The target is an NB-ARC domain-containing protein from the IRL clade, and the sequence used here may represent just one of its domains. The site spans helices, strands and loops, with many basic side chains alongside a small nonpolar patch. The binder is a helical minibinder of 63 residues.

Target sequence: MCFWIRRRRMETLGGLGATYILGMDDREQIMIALRKKDQGENIIGLCGPDKIVKHSVKTSRRKAERDQLFQKIVTATVTKKPDISKIQTQIGIAIGLNFDDKIDLSETSCCVCYGNNKRMTTAERALLLCAKIKELQTVLVVLCDLHGRLDLGEIGIPFGEDHNGCKILLTSTSSEALSKHMKVDKVIQLSET

Starting binder: RSARERFEELKRAFKAFLKNINSADFTPREIRDILENFADDFEYIIENDPDLTEELIEFLLAQ

Predicted complex (target, then binder):
Amino acid sequence: MCFWIRRRRMETLGGLGATYILGMDDREQIMIALRKKDQGENIIGLCGPDKIVKHSVKTSRRKAERDQLFQKIVTATVTKKPDISKIQTQIGIAIGLNFDDKIDLSETSCCVCYGNNKRMTTAERALLLCAKIKELQTVLVVLCDLHGRLDLGEIGIPFGEDHNGCKILLTSTSSEALSKHMKVDKVIQLSET
Amino acid sequence: RSARERFEELKRAFKAFLKNINSADFTPREIRDILENFADDFEYIIENDPDLTEELIEFLLAQ
């Protein structure tokens, strides 16, 4: 389909019709990006007003589940001051990884240590998360409401050439957070009427 | 993955969330967002699998 034809169609429907067509095109763009299996696009940005982005994530997630695109879809909320440990906990819960169970026993002293009191560092959690996500192979990780830079490696989310089939959907109300701070190449811009 | 396997994983994840809710220092907004995600997963089962819906209801009532 020619670029000129697509552009003209959208402009012709600029009023109510264009908003409707953009909404349908946007969801299809999201699903096309989620279906891609090539190495170059494992991080997808989704930008727009908060309610529209949340709705689009919900509908896209349901469609991906119906189509069985991923073994697992996990969602974590990011705040203005991201807490790496909270993000890791949300993802770990979703993929069945309990970090407290992984640090039991051997380094804790004897009878006082019937309980497991040693906690993993965020670096140790990142290693376990990364290994588990790669083991599952087809995982979609949705990180919602980004406000600035977030280090995916510190969390333990595989990305770039080492993603092993993991897909990452980043959402924000700020296109700058996605394109400038996260340097996401594929950012889908959502708008409302 | 089968619908049974996904359902068993969902139950384990929900139990783990309930166990962690007091210790992980989640804000009310974070709790709401996590619960909305679980609700979306439960709705998917209810819409698509009557037998698992019955099991899901029993599971939720036991929590």

All structures here are models, and every effect on binding is an estimate that no experiment has tested.

At the start, the binder's first helix lies against the target's Ile93, the following loop reaches Lys86, and the second helix presents acidic residues to Lys58, Arg61 and Arg62. Each step is compared with the parent sequence, meaning the best design up to that point.

## Step 1: N20F + R29L

This pair of replacements is computed to be unfavorable. In the parent, binder Asn20 rests on the target's Ile93, while binder Arg29 forms a salt bridge with Asp145, despite lying near the positive Lys54. Leucine cannot make that bridge, and phenylalanine needs more room than asparagine. Either could matter, but the variant has no reliable placement to inspect.

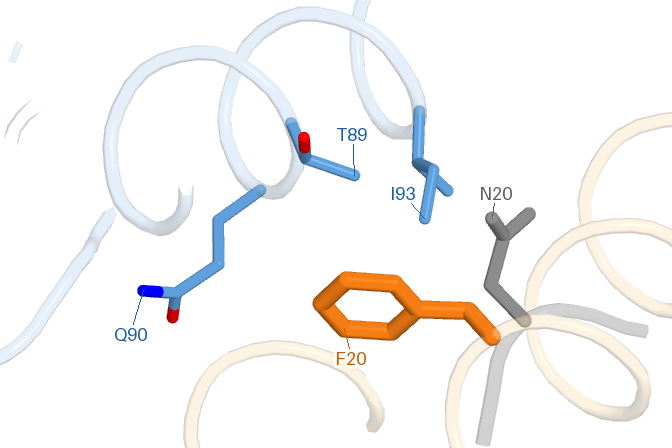
N20F near the target's Thr89, Gln90 and Ile93, with the old side chain in gray, the new in orange and target residues in blue. These views use one predicted model apiece and draw its polar contacts as dashes; some don't hold up in repeat predictions, and the text doesn't count them.

## Step 2: A16L + E30M

Together, A16L + E30M are computed to be favorable. Binder Ala16 only grazes the target's Ile93, whereas leucine reaches the loop of Gly96, Leu97 and Asn98. Binder Met30 gives up glutamate's salt bridge to Lys86 but packs against both Lys86 and Gln90. The binder also shifts, and its Arg6 pairs with the target's Glu65. Added packing may explain the gain, though neither replacement can be credited separately. Both are carried forward.

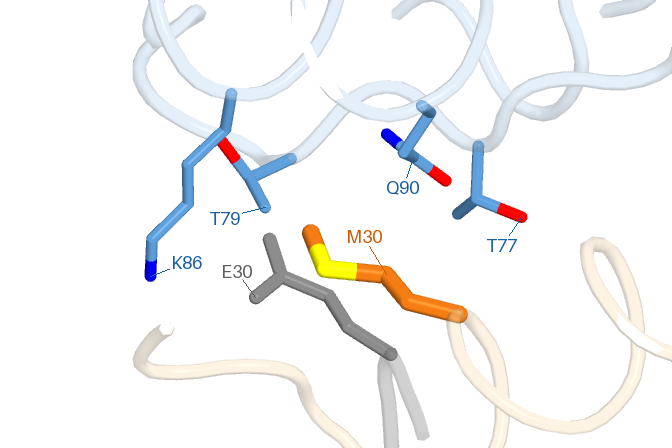
E30M with the target's Thr77, Thr79, Lys86 and Gln90.

## Step 3: L16F + K19S + E36Q

These three replacements are computed to be strongly unfavorable, and leave the binding mode uncertain. Binder Lys19 and Glu36 had only marginal contacts, while Leu16 was seated on the target's 96–98 loop. A rigid aromatic ring may fit there poorly, although two charges are also removed.

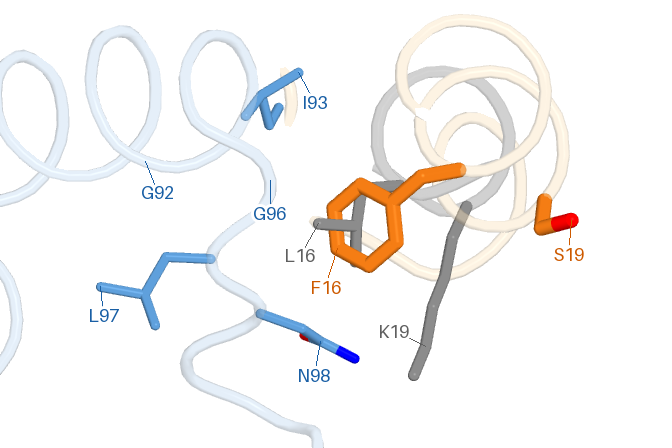
L16F + K19S beside the target's Ile93, Gly96, Leu97 and Asn98.

## Step 4: R6E + D25S

The combination is computed to be highly unfavorable. Binder Arg6 had a salt bridge to the target's Glu65, and binder Asp25 held Lys86 through both a salt bridge and a backbone hydrogen bond. Glutamate would repel Glu65, and serine has no charge to offer Lys86. The binder adopts a different pose, in which neither new residue keeps a stable contact.

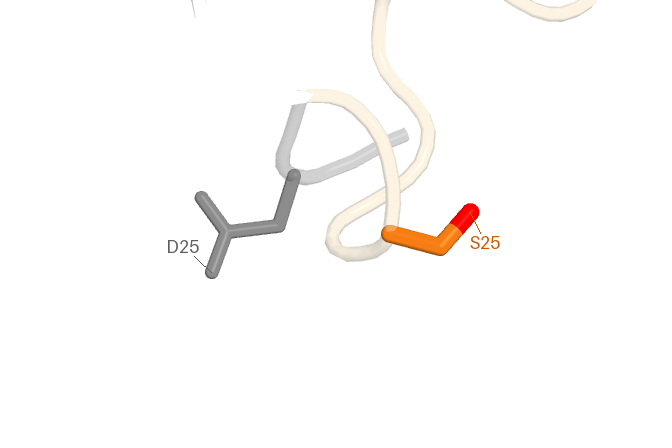
D25S, with the old binder laid onto the new pose and no target residue close enough to draw.

## Step 5: L16V + I34V + N37L

This set is computed to be unfavorable. Valine shortens two binder side chains that packed on the target's 96–98 loop and Ile93. Leucine at binder position 37 cannot reproduce asparagine's hydrogen bonds to Arg61 and the Thr75 backbone. The binder docks differently, with Leu37 on the target's Met24, which suggests that these side chains collectively help hold it at the original site.

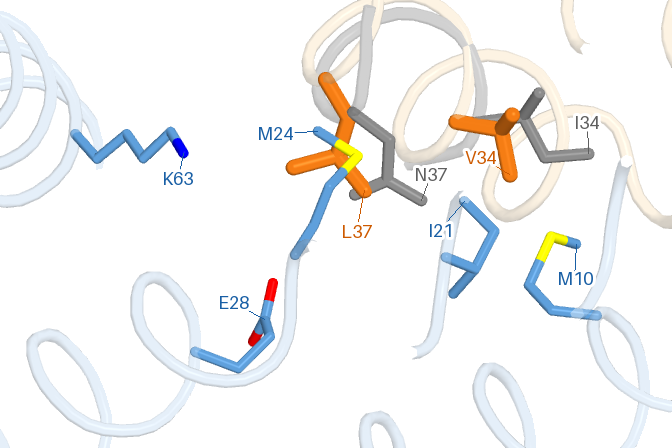
N37L + I34V near the target's Met10, Ile21, Met24, Glu28 and Lys63, with the old binder laid onto the new pose.

## Step 6: D40K

D40K is computed to be very unfavorable. Binder Asp40, on the second helix, forms a salt bridge with the target's Arg61 while sitting close to Glu65. Lysine would turn the attraction to Arg61 into repulsion, a plausible reason why no dependable pose emerges.

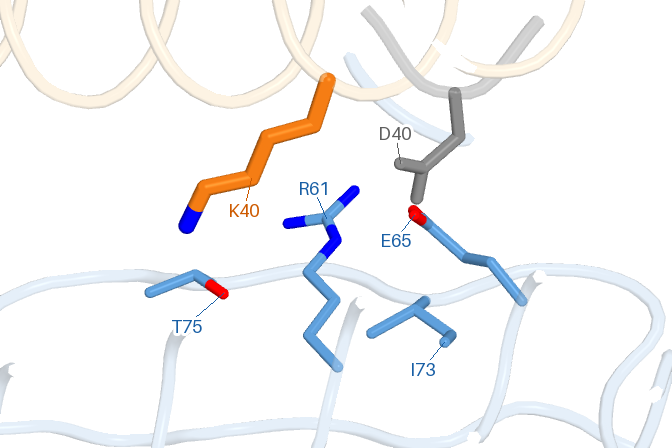
D40K with the target's Arg61, Glu65, Ile73 and Thr75.

## Step 7: D40R

Arginine at the same position is computed to be unfavorable, though less so than lysine. It pairs with the target's Glu65 and packs on Arg61, but places a positive charge beside both Arg61 and Arg62. The two results suggest that this basic patch prefers an acidic partner.

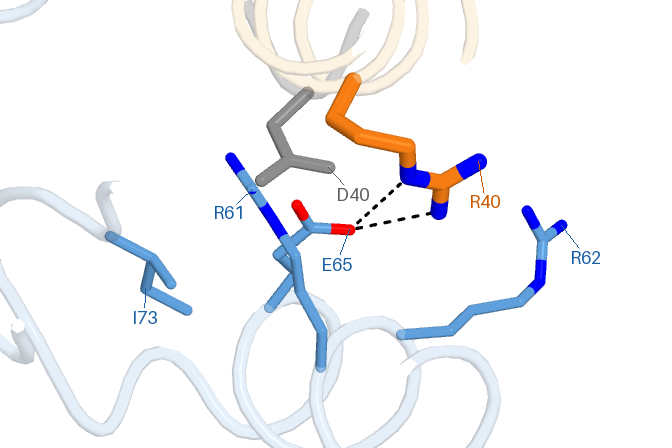
D40R among the target's Arg61, Arg62, Glu65 and Ile73.

## Step 8: R6S + A13L + D33V

These replacements are computed to be sharply unfavorable, with no trustworthy pose. The binder gives up the side chains that bridge to the target's Glu65 (Arg6) and hydrogen-bond to Thr77 (Asp33). Leucine also adds bulk where binder Ala13 just brushes Ile93, Ala94 and Gly96. The three effects cannot be separated.

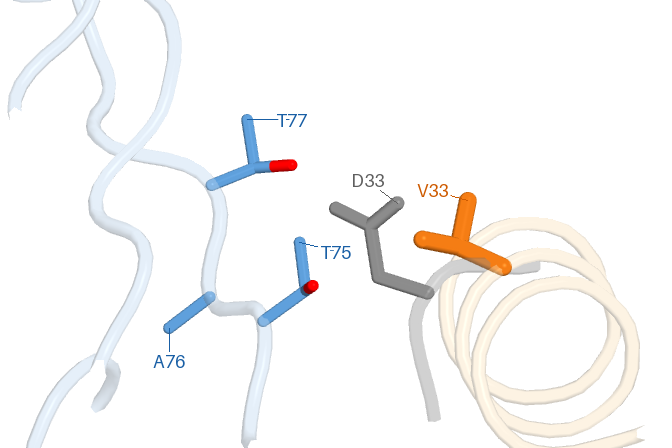
D33V by the target's Thr75, Ala76 and Thr77, with the variant laid onto the earlier design's pose.

## Step 9: A13N + Y44F

A13N + Y44F is computed to be favorable. Where alanine made only slight contact, binder Asn13 hydrogen-bonds to the backbone of the target's Ala94. Binder Tyr44 scarcely met Gln68, and Phe44 has no consistent partner. Binder Leu16 and Phe17 also gain packing on Ile93. The new hydrogen bond is an appealing explanation, but it is not tested alone. Both replacements join the parent sequence.

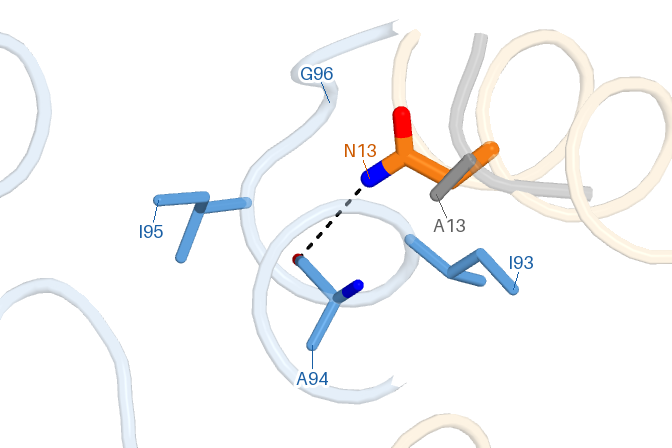
A13N beside the target's Ile93, Ala94, Ile95 and Gly96.

## Step 10: F17L + I34Q

This pair is computed to be unfavorable. Binder Leu17 packs on the target's Ile93, as phenylalanine did. Binder Ile34 lay against Gln90 and Ile93, and glutamine keeps the Ile93 contact while hydrogen-bonding to the Gln90 backbone. Nonpolar surface is reduced, but the contacts offer no clear explanation.

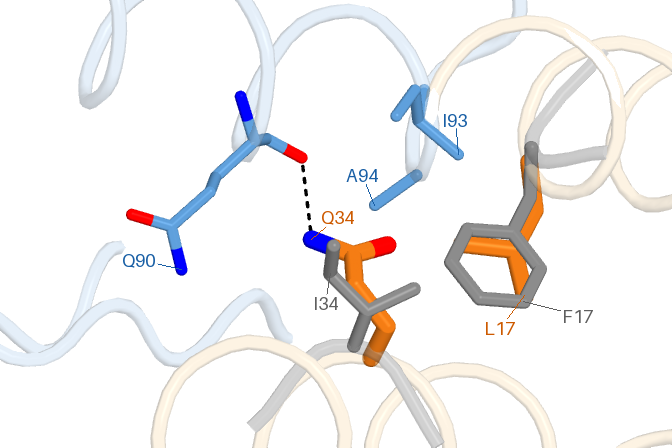
F17L + I34Q with the target's Gln90, Ile93 and Ala94.

## Step 11: I34Q

On its own, I34Q is computed to be unfavorable. Binder Gln34 retains packing on the target's Gln90 and Ile93 and adds the backbone hydrogen bond. Meanwhile, binder Phe17 loses contact with Ile93 and Asn20 gains it. In this pose, the extra bond may not repay the cost of a polar group against a nonpolar patch.

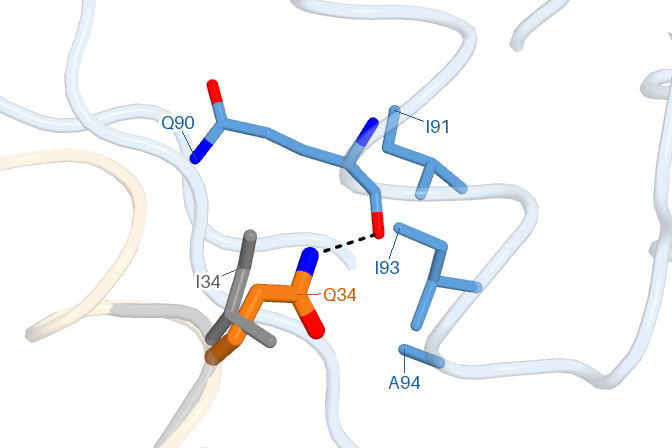
I34Q near the target's Gln90, Ile91, Ile93 and Ala94.

## Step 12: R6K

Although it preserves charge, R6K is computed to be strongly unfavorable. Binder Lys6 fails to keep the salt bridge to the target's Glu65 and only skims Gln71. Elsewhere, binder Leu16 leaves Ile93, and Asp33 loses contacts with Ala76 and the Thr77 backbone. Arginine's longer reach and broad guanidinium group may help steady this pose.

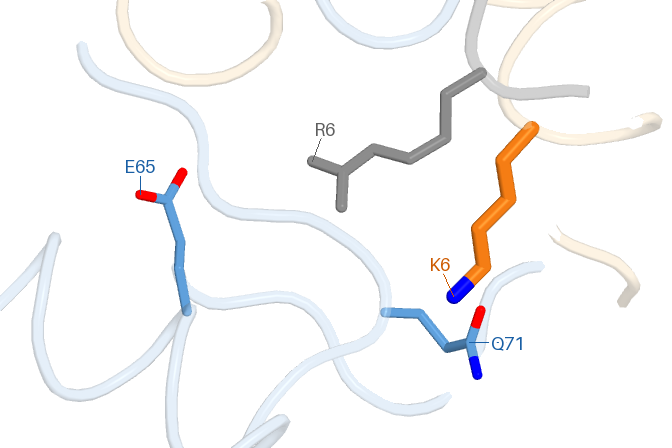
R6K with the target's Glu65 and Gln71.

## Step 13: F17L

Taken alone, F17L is computed to be unfavorable, so each half of step 10 carries a cost. Both side chains pack on the target's Ile93, and no contact is lost. The larger ring may simply cover that residue better.

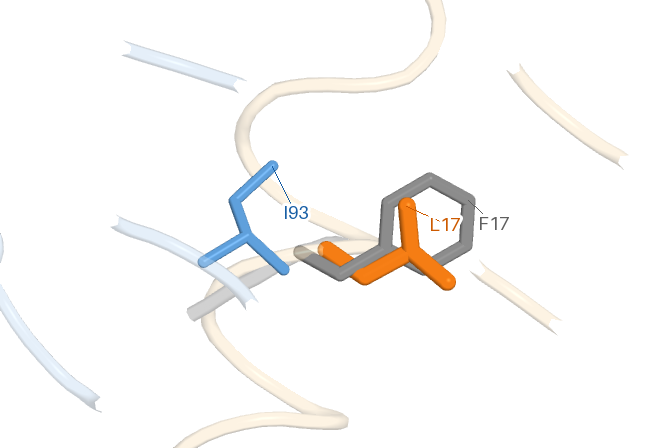
F17L beside the target's Ile93.

## Step 14: F17K

F17K is computed to be unfavorable by a wide margin, and the binder's placement becomes uncertain. Lysine puts a charge where binder Phe17 met the target's hydrophobic Ile93. Together with the leucine result, this suggests a need for a large nonpolar side chain.

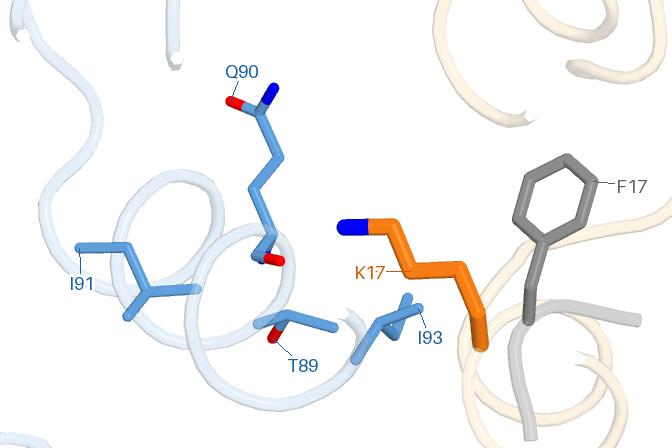
F17K near the target's Thr89, Gln90, Ile91 and Ile93, with the variant laid onto the earlier design's pose.

## Step 15: D25N + F38Y + D40I

This trio is computed to be highly unfavorable and yields no convincing pose. Binder Asp25 had a backbone hydrogen bond to the target's Lys86, Phe38 lightly touched Ile93, and Asp40 paired with Arg61. Removing two acids opposite a basic surface is a likely cost, though tyrosine's added hydroxyl could contribute.

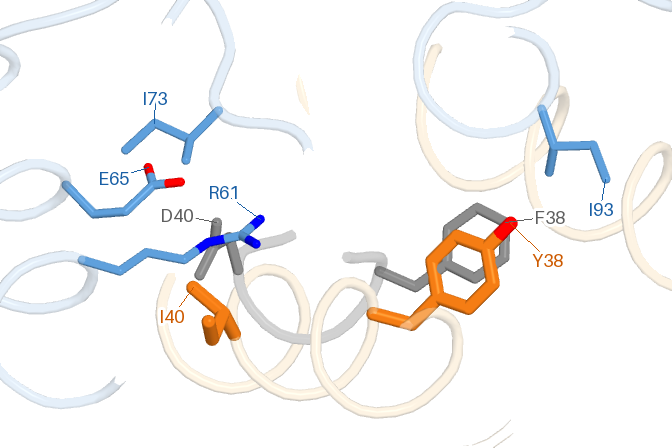
D40I + F38Y with the target's Arg61, Glu65, Ile73 and Ile93.

## Step 16: I34Q + N48Q + I57E

In combination, these replacements are computed to be favorable. The pose shifts, and binder Gln34 exchanges isoleucine's packing on the target's Gln90 and Ile93 for hydrogen bonds to Gln90 and the Thr75 backbone. Binder Asp25 gains bonds to Ser85 and Thr89, while Arg6 loses its bridge to Glu65.

Binder positions 48 and 57, on the second and third helices, have no persistent target contact before or after. Yet I34Q alone was unfavorable, so one or both must matter, perhaps through overall charge or helix arrangement. All three are kept.

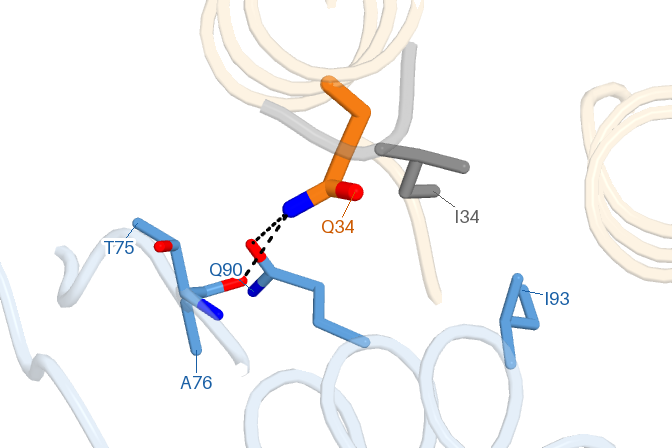
I34Q with the target's Thr75, Ala76, Gln90 and Ile93.

## Step 17: F26L

F26L is computed to be favorable and is retained. In the binder's loop, phenylalanine packed on the target's Thr89 and Ile93, whereas leucine packs on Thr89 and Gln90. Binder Phe38 now reaches Ile93 and Asn20 meets Thr89, while Asp25 trades its bonds to Ser85 and Thr89 for a backbone bond to Lys86. The smaller side chain may let its neighbors settle against the target helix.

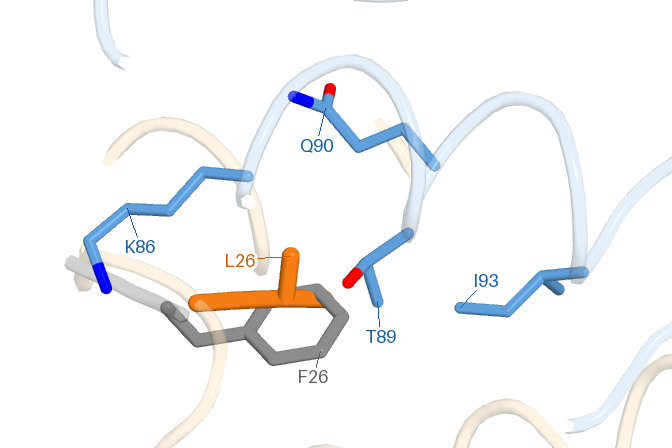
F26L among the target's Lys86, Thr89, Gln90 and Ile93.

## The resulting design

The best design carries A13N + A16L + F26L + E30M + I34Q + Y44F + N48Q + I57E. It is computed to be far more favorable than the start, with a confidently modeled interface.

Final binder: RSARERFEELKRNFKLFLKNINSADLTPRMIRDQLENFADDFEFIIEQDPDLTEELEEFLLAQ

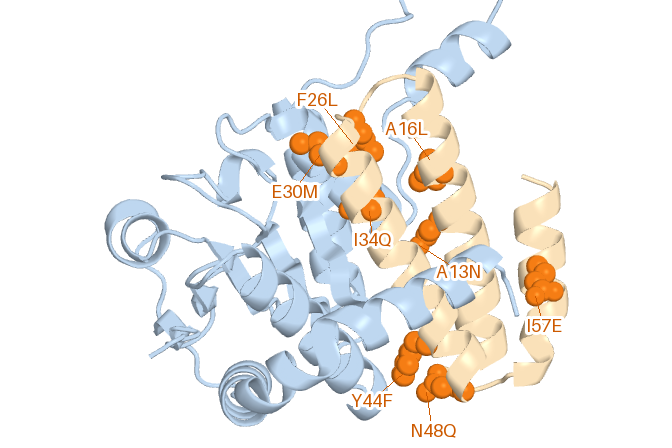
The final complex, with the target in pale blue, the binder in pale orange and side chains that differ from the start as orange spheres.

## What this target wants

The predictions favor nonpolar coverage of the target's Lys86–Ile93 helix and the adjoining loop. Binder Phe17 covers Ile93 alongside Leu16 and Phe38, while Leu26 and Met30 pack around Gln90. Size matters by position, with phenylalanine preferred over leucine at 17 and the reverse at 26.

Beside that patch, the models favor amides at binder positions 13, 34 and 37, which bond to the target's Ala94 backbone, Thr75 backbone and Arg61, respectively. Gln34 is favored only in company with the replacements at 48 and 57. Acids on the second helix complement the basic surface, with binder Asp33, Asp40 and Asp41 finally pairing with Lys54, Lys58 and Arg61.

The predictions argue against positive charge at binder positions 17 and 40, and against stripping out several polar contacts at once. They also favor keeping Arg6, although its salt bridge is absent from the final model and its role there is uncertain.